A phenylalanine on a β-strand, with valines nearby, offers a hydrophobic landing place on this target, a PqqD family protein from a Candidatus Helarchaeota archaeon.

Target sequence: MIIEDYALKPSHLGEKVGLNAAERTIFLKNEDGNVSEVLPLVYILWRKANGVNSLEDIIEYTIQRTQKKRDFVVKIVTDVFSNLKENKLIDI

Starting minibinder, 92 residues: MESTEETLEEFREIIEALKNGKPDFKKDVVYYIQYYDRVLEEFRNNKKFYEIMKELFRELARLLGVKPLFVNPGDFDEEEIEKFFKEFEEDD

The predicted pose of the binder on its target:
């Protein structure tokens, strides 16, 4: 999936069902009942997808908080959202 | 009150039951994730327990069909992501 429209306002699907404190990961369950284990950055982006923040807003937020170059952040955010969509954890 | 040794043995027994096709039908994947989360919080200061338990949980997660992590943050270092996640939780 190629994400090219940054005015989109994605909405996360599913719910957090637990933490793996030993590996510092988060468990997310989609509406089909399938559970994924995600890294903290993936969880943050999933939470920021609230139906109000545009993809551009989320990219800018991530740049501000990480101080990384826009091209790098765009790649990470779009890759994360593509994977979340594949696993039915985001409506975009 | 269970000890760390009793908790580890219980997880080994759960793993063996699942390997032998004998699941407890009243306990789903979310039950085991939340139990794991709770025992990690209970013994949060026990590094040896964490090292052993994360290996046991890797096997349990595999048997339960929990999907592995999606996206590696690449050039983010662990301290940067930890700071970002911590600040994110405080803001939410």
């Amino acid at each position: 999936m190629i994400i090219e429209d940054y005015a989109l306002k994605p909405s996360h699907l599913g719910e957090k069902v637990g933490l793996n404190a030993a590996e510092r990961t988060i468990f997310l369950k989609n509406e089909d009942g399938n559970v994924s284990e995600v890294l903290p950055l993936v969880y943050i982006l999933w939470r920021k997808a609230n139906g109000v923040n545009s993809l551009e807003d989320i990219i800018e937020y991530t740049i501000q908080r990480t101080q990384k170059k826009r091209d790098f952040v765009v790649k990470i955010v779009t890759d994360v959202f593509s994977n979340l969509k594949e696993n039915k954890l985001i409506d975009i | 009150m269970e000890s760390t040794e009793e908790t580890l043995e219980e997880f080994r027994e759960i793993i063996e039951a699942l390997k032998n096709g004998k699941p407890d039908f009243k306990k789903d994947v979310v039950y085991y994730i939340q139990y794991y989360d709770r025992v990690l919080e209970e013994f949060r200061n026990n590094k040896k327990f964490y090292e052993i338990m994360k290996e046991l949980f890797r096997e349990l997660a595999r048997l339960l069909g929990v999907k592995p992590l999606f996206v590696n943050p690449g050039d983010f270092d662990e301290e940067e992501i930890e700071k970002f996640f911590k600040e994110f939780e405080e803001d939410d």

Every structure described here, and every gain or loss in binding, is a computational estimate rather than a measurement.

That phenylalanine is target F27, and binder helices 2 and 3 cover its sheet. A binder loop pairs with the target strand at V35 and E37, and binder helix 4 lies across target L41, Y43 and I44. All replacements are in the binder.

## Variant 1

Q: Binder R58 forms salt bridges with target E23 and E37, and E80 with target K68, while binder P73 and I81 only graze the surface. What do R58E, P73I, E80W and I81T do?

A: They are predicted to diminish binding sharply, and no reliable pose emerges. Placing glutamate beside target acids may contribute.

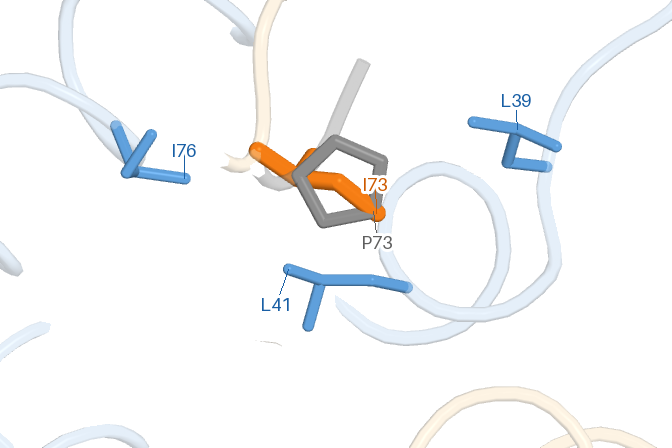
P73I near target L39, L41 and I76, with the old side chain gray, the new one orange and target residues blue. Here and below, any dashes link polar atoms that lie close in one sampled model; the text follows the consensus of the predictions, so the two can differ.

## Variant 2

Q: In binder helix 4, E80 pairs with target K68, F84 touches target L41, I44, Y61, R65 and T66, and F88 covers target Y43, I44, R47 and K48. How do E80D, F84M and F88A fare?

A: The modelled interface improves, and all three carry forward. D80 loses the salt bridge, M84 trades target L41 for T62, and A88 touches target I44 and hydrogen-bonds to R47 through its backbone. Binder P73 and I81 now reach target L41. Less bulk may let the helix settle, though no single replacement can be credited.

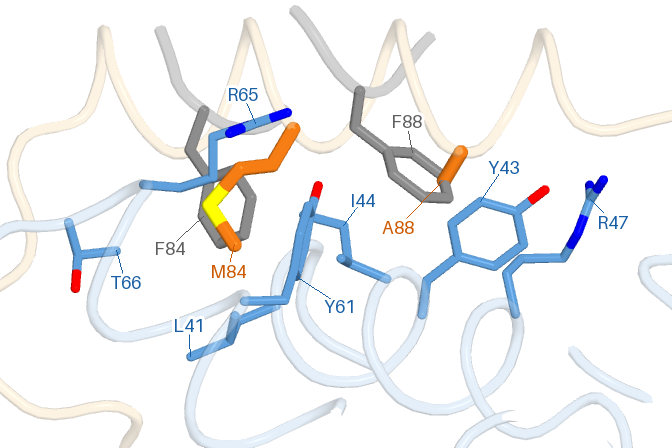
F84M and F88A beside target Y43, I44, R47, Y61 and R65.

## Variant 3

Q: Binder V30 and I33 share target V17, with I33 also on target F27 and V35. Binder F70 has no lasting partner, and A88 meets target I44 and R47. What follows from V30F, I33T, F70R and A88D?

A: The modelled interface deteriorates greatly. D88 gains a salt bridge to target R47, but T33 loses target V17 and V35, and hydrogen bonds to target L19 and N20 disappear. Threonine may be too small and polar for this patch.

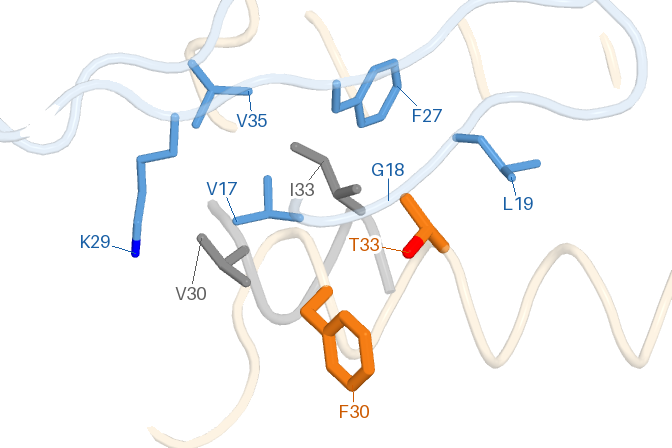
I33T and V30F beside target V17, G18, F27 and V35.

## Variant 4

Q: Binder Y50, in helix 3, rests on target A21 and A22, whereas binder K47, G74 and E82 make little or no contact. What about K47P, Y50I, G74E and E82K?

A: Predicted binding is much diminished. I50 loses the target loop, and K82 sits near the like-charged target R24. Lost aromatic packing and a helix disturbed by proline are plausible causes.

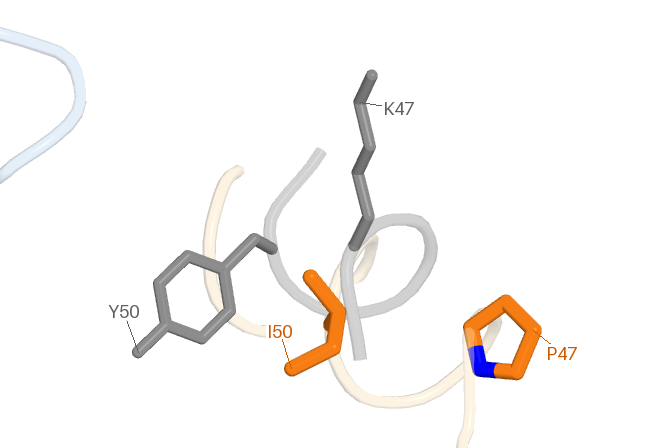
Y50I and K47P, with the old binder overlaid on the new pose and no target residue near enough to draw.

## Variant 5

Q: Binder K67 pairs its backbone with target V35 and E37 and hydrogen-bonds to target N87. V30 touches target V17, P68 brushes target E37, and P73 meets target L39 and L41. What do V30A, K67Y, P68A and P73L bring?

A: A steep deterioration of the modelled interface, with no dependable placement. The loop replacements may upset the strand pairing.

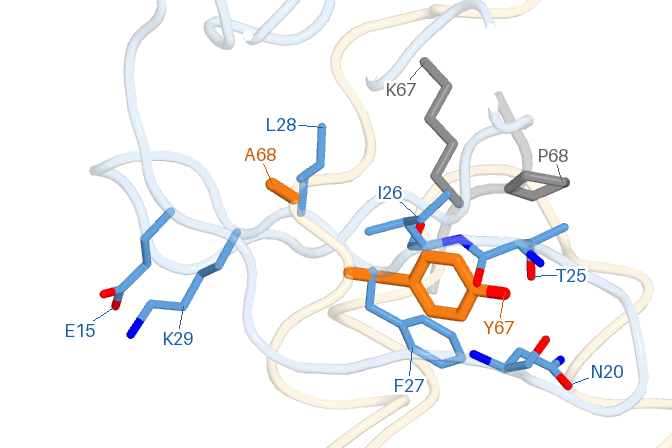
K67Y and P68A overlaid on the earlier pose, with target T25, I26, F27 and K29.

## Variant 6

Q: Binder V71 touches target V80 and N83. Binder M84, F85 and A88 surround target I44, with F85 also on target I26, P40 and Y43. How do V71Y, M84E, F85I and A88M perform?

A: They are expected to diminish binding substantially. E84 bonds with target Y61 and R65, and M88 adds target K48, but I85 loses target I26. Burying a charge against target I44 may cost more than the new bonds repay.

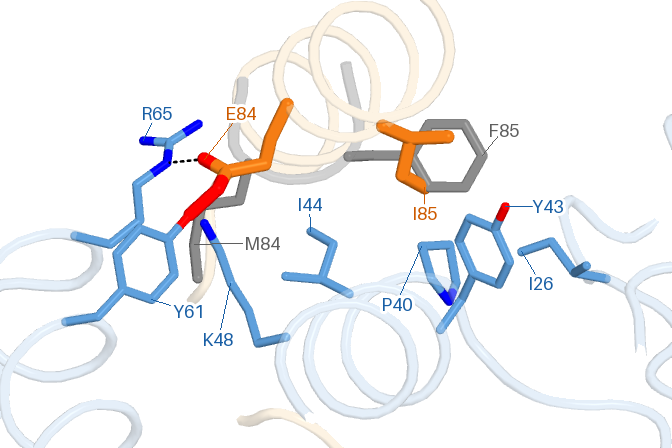
M84E and F85I among target I26, P40, I44, Y61 and R65.

## Variant 7

Q: Binder R58 pairs with target E23, V66 sits on target F27 and V35, and binder E82 is unengaged. What happens with R58Q, V66P and E82Y?

A: The modelled interface deteriorates severely, leaving the pose uncertain. Glutamine lacks arginine's charge, and proline may distort the backbone just before the paired strand.

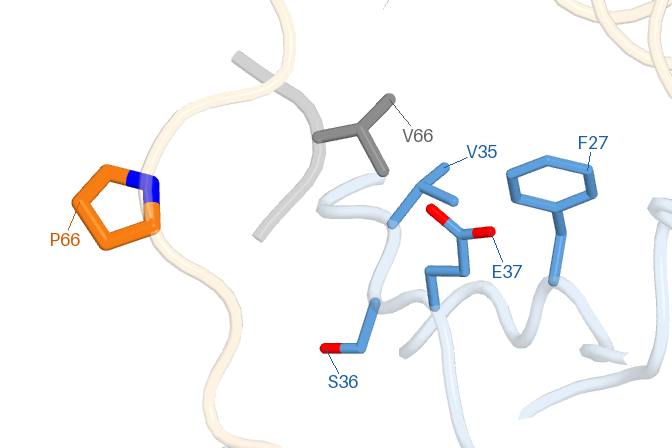
V66P overlaid on the earlier pose, beside target F27, V35, S36 and E37.

## Variant 8

Q: Binder Y36 hydrogen-bonds to target N20, V71 touches target V80 and N83, and A88 meets target I44 and R47. What is the effect of Y36F, V71P and A88V?

A: Computed binding diminishes markedly. F36, lacking the hydroxyl, leaves target N20. P71 moves to target V42, and V88 to target I26 and Y43, suggesting that the loop and helix 4 shift.

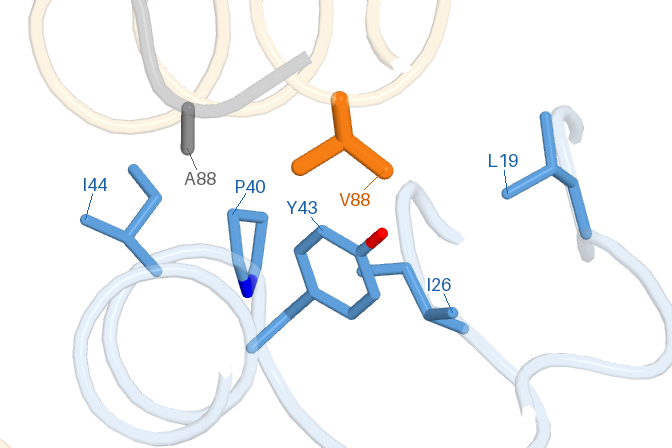
A88V near target I26, Y43 and I44, with the old binder overlaid on the new pose.

## Variant 9

Q: Binder F57 touches target F27, F76 nestles among target L41, T66, K68, F72 and I76, and F85 covers target I26, P40, Y43 and I44. Binder K67 holds the target strand and N87. What do F57Q, K67Y, F76K and F85E do?

A: This set is predicted to diminish binding greatly, and it yields no trustworthy pose. Polar or charged side chains probably suit these largely hydrophobic patches poorly.

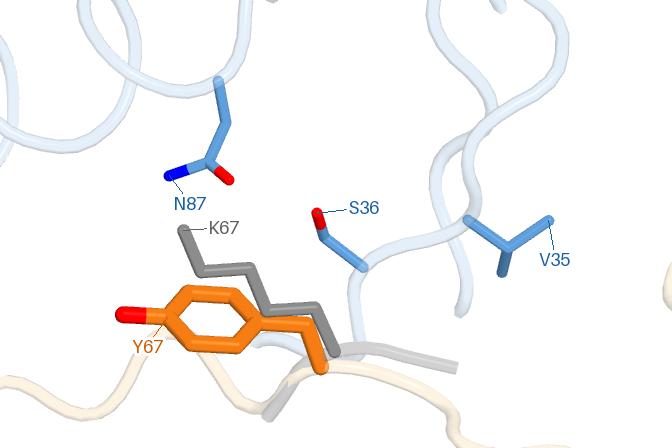
K67Y beside target V35, S36 and N87.

## Variant 10

Q: Binder P73 touches target L39 and L41, binder E82 is free, F85 covers target I26, P40, Y43 and I44, and E89 bonds with target K16 and Y43. How do P73A, E82K, F85Y and E89K fare?

A: Together they are predicted to boost binding, and they join the best design so far. Y85 lies on target A21, R24 and P40, K89 reaches target L19, and A73 only skims target L39. K82 rests against target R24 despite their like charges, while binder E78 forms a salt bridge with that arginine. Binder F70 gains target T25 and E37. Helix 4 seems to reseat, with tyrosine perhaps suiting the more polar surroundings. E82K also appeared in variant 4, so its own effect is unclear.

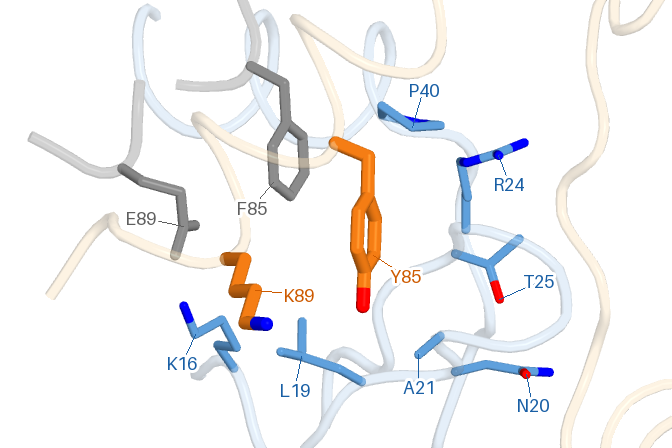
F85Y and E89K near target K16, L19, A21, R24 and P40, with the old binder overlaid on the new pose.

## Variant 11

Q: Binder A88 now touches target K16, I26 and Y43, and D91 bonds with target K16, Y43 and R47. Binder K67 still holds the target strand and N87. What follows from K67F, A88W and D91A?

A: The modelled interface deteriorates drastically, with no settled pose. Tryptophan may crowd the helix, and alanine cannot keep the salt bridge to target R47.

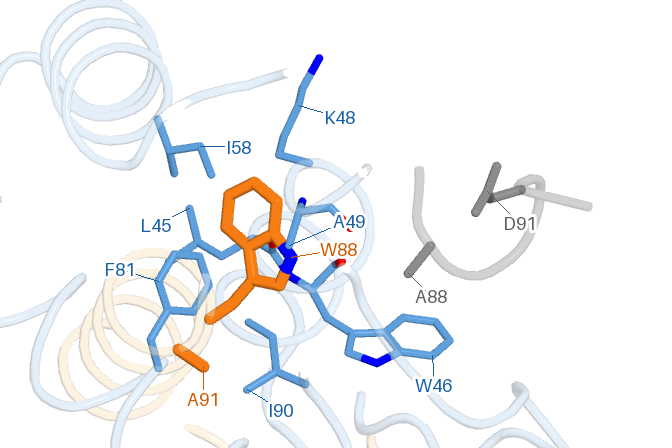
A88W and D91A overlaid on the earlier pose, with target L45, W46, K48 and A49.

## Variant 12

Q: Binder G65 grazes target V35, and D75 target K68 and F72. Y85 lies on target A21, R24 and P40, and A88 on target I26 and Y43. What about G65T, D75M, Y85F and A88V?

A: Expected binding diminishes steeply, and the binder cannot be placed reliably. Lost glycine flexibility, the missing hydroxyl or valine's bulk could each matter.

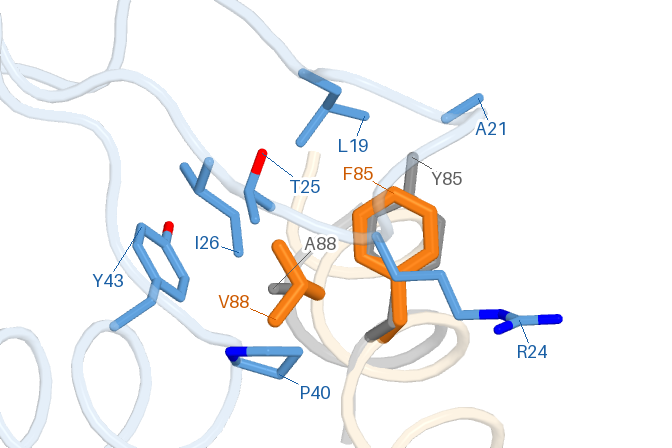
Y85F and A88V near target A21, R24, I26, P40 and Y43.

## Variant 13

Q: Binder F70 covers target T25, E37 and L39, and F76 target L41, T66, K68 and I76. Binder E87 and D91 pair with target R65 and R47, respectively. What do F70M, F76Y, E87K and D91N change?

A: The modelled interface deteriorates considerably. Y76 keeps only target L41 and T66, M70 and N91 make only glancing contact, and K87 faces target R65. Removing acids opposite these arginines is probably costly.

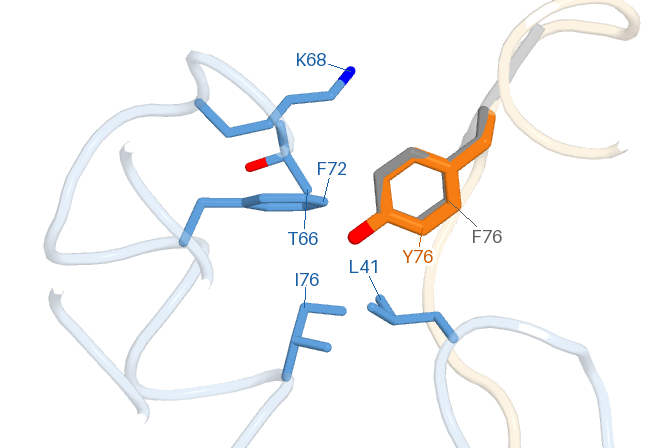
F76Y among target L41, T66, K68, F72 and I76.

## Variant 14

Q: Binder L63 has no regular target partner, F70 covers target T25, E37 and L39, and M84 touches target P40, L41 and I44. How do L63A, F70L and M84Q perform?

A: They are predicted to diminish binding strongly. L70 disengages and Q84 loses target L41, which suggests weaker hydrophobic packing. A63 might also loosen the binder's own fold.

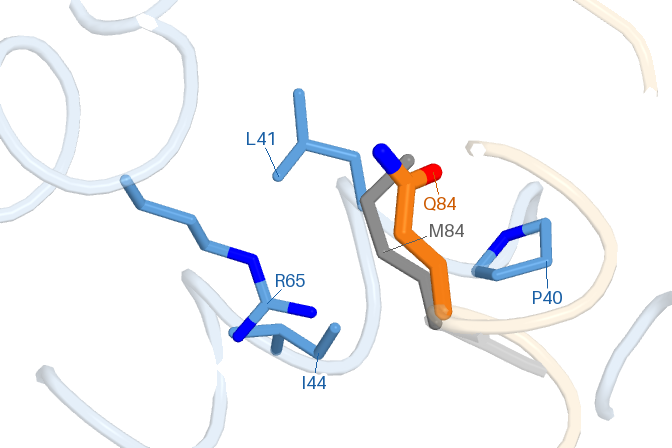
M84Q beside target P40, L41, I44 and R65.

## Variant 15

Q: Binder R58 pairs with target E23 and E37, V66 rests on target F27 and V35, and D91 bonds with target K16, Y43 and R47. What comes of R58H, V66H and D91Y?

A: The modelled interface deteriorates badly, and no convincing pose remains. Histidine, mostly neutral yet polar, probably replaces neither arginine's charge nor valine's hydrophobic surface.

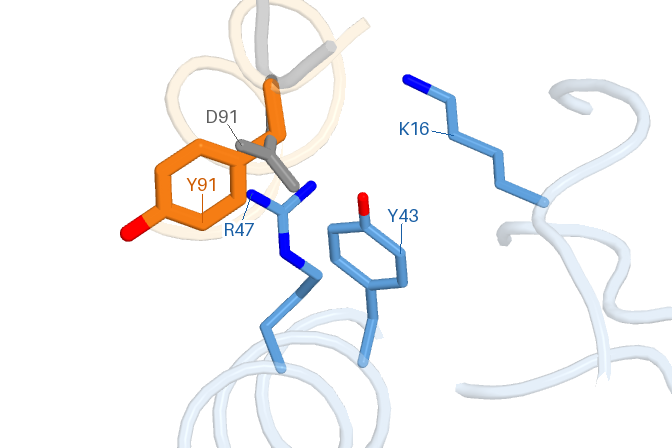
D91Y beside target K16, Y43 and R47.

## Variant 16

Q: Binder Y36 bonds with target N20, K67 with the target strand and N87, and E78 with target R24. What do Y36K, K67Q and E78R do?

A: Predicted binding diminishes by a wide margin. Q67 keeps the backbone pairing but trades target N87 for S36, K36 and R78 disengage, and binder D37 loses target L19. Strand pairing alone appears insufficient.

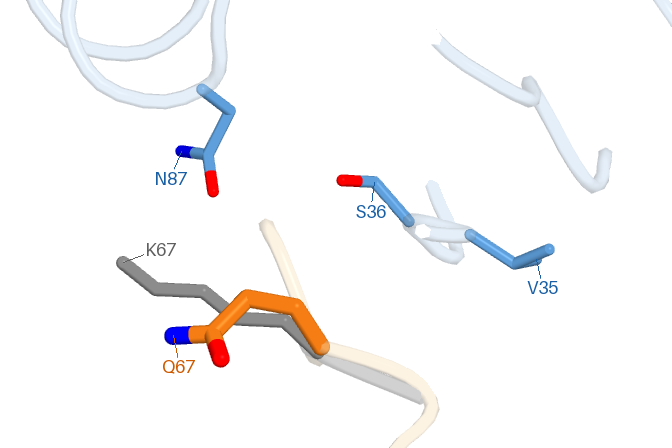
K67Q beside target V35, S36 and N87.

## Variant 17

Q: Binder L69 lies along target S36 to V38 and N87, F70 on target T25, E37 and L39, K82 on target R24, and A88 on target I26 and Y43. How do L69I, F70I, K82R and A88L fare?

A: The modelled interface deteriorates. I69 adds target N83 and R82 stays near target R24, but I70 disengages, and L88 shifts toward target I44 and R47, losing the backbone bond to target K16. Those losses may outweigh the added packing.

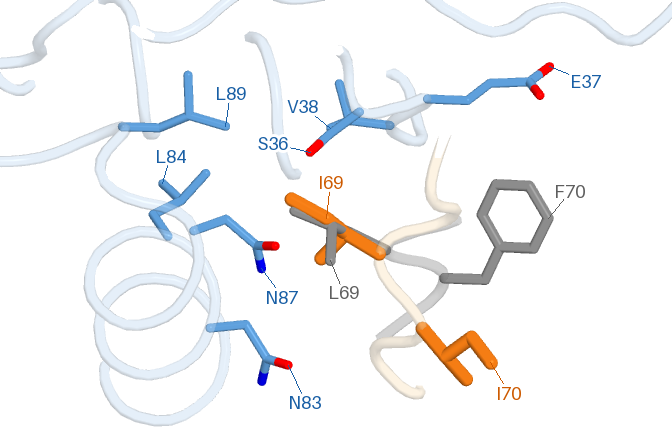
L69I and F70I near target S36, E37, V38, N83 and N87.

## Variant 18

Q: Binder Q34 bonds to the backbone of target V17, K54 touches target A22 and E23, K67 holds the target strand and N87, and I81 brushes target R24 and P40. What results from Q34S, K54H, K67I and I81Y?

A: The combination is expected to diminish binding greatly. H54 hydrogen-bonds to target E23 and Y81 meets target P40, but I67 loses target N87, and bonds to target V17 and L19 vanish. Serine is probably too short to reach the sheet.

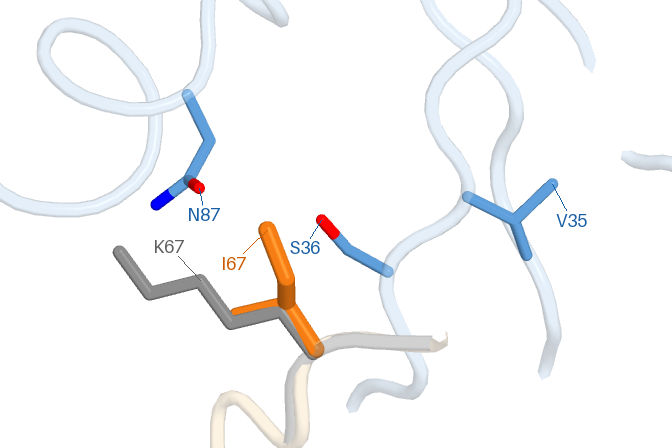
K67I beside target V35, S36 and N87.

## What this target wants

The best design overall is variant 10, carrying P73A, E80D, E82K, F84M, F85Y, F88A and E89K. Together these are predicted to boost binding greatly over the start, with a confidently modelled interface.

Final sequence: MESTEETLEEFREIIEALKNGKPDFKKDVVYYIQYYDRVLEEFRNNKKFYEIMKELFRELARLLGVKPLFVNAGDFDEEDIKKMYKEAKEDD

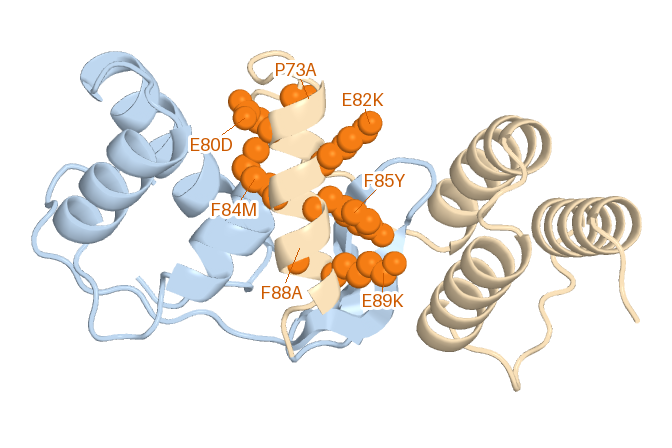
The final complex, with the target pale blue, the binder pale orange and side chains that differ from the start as orange spheres.

Because replacements always came in groups, preferences at single positions are inferences. Over target F27, the predictions favor hydrophobic binder residues I33, F57 and V66, bordered by hydrogen bonds from binder Q34, Y36 and D37. They favor binder R58 opposite target E23 and E37. In the binder loop, they favor backbone pairing through K67 and L69, with the lysine also reaching target N87, and phenylalanine at positions 70 and 76.

Along binder helix 4 and its tail, the favored pattern is flexible, nonpolar M84, aromatic Y85 and small A88, with the acids E78, E87 and D91 facing target R24, R65 and R47. The predictions argue against removing those charges, replacing binder R58 or K67, putting polar residues on the hydrophobic patches, or enlarging binder A88.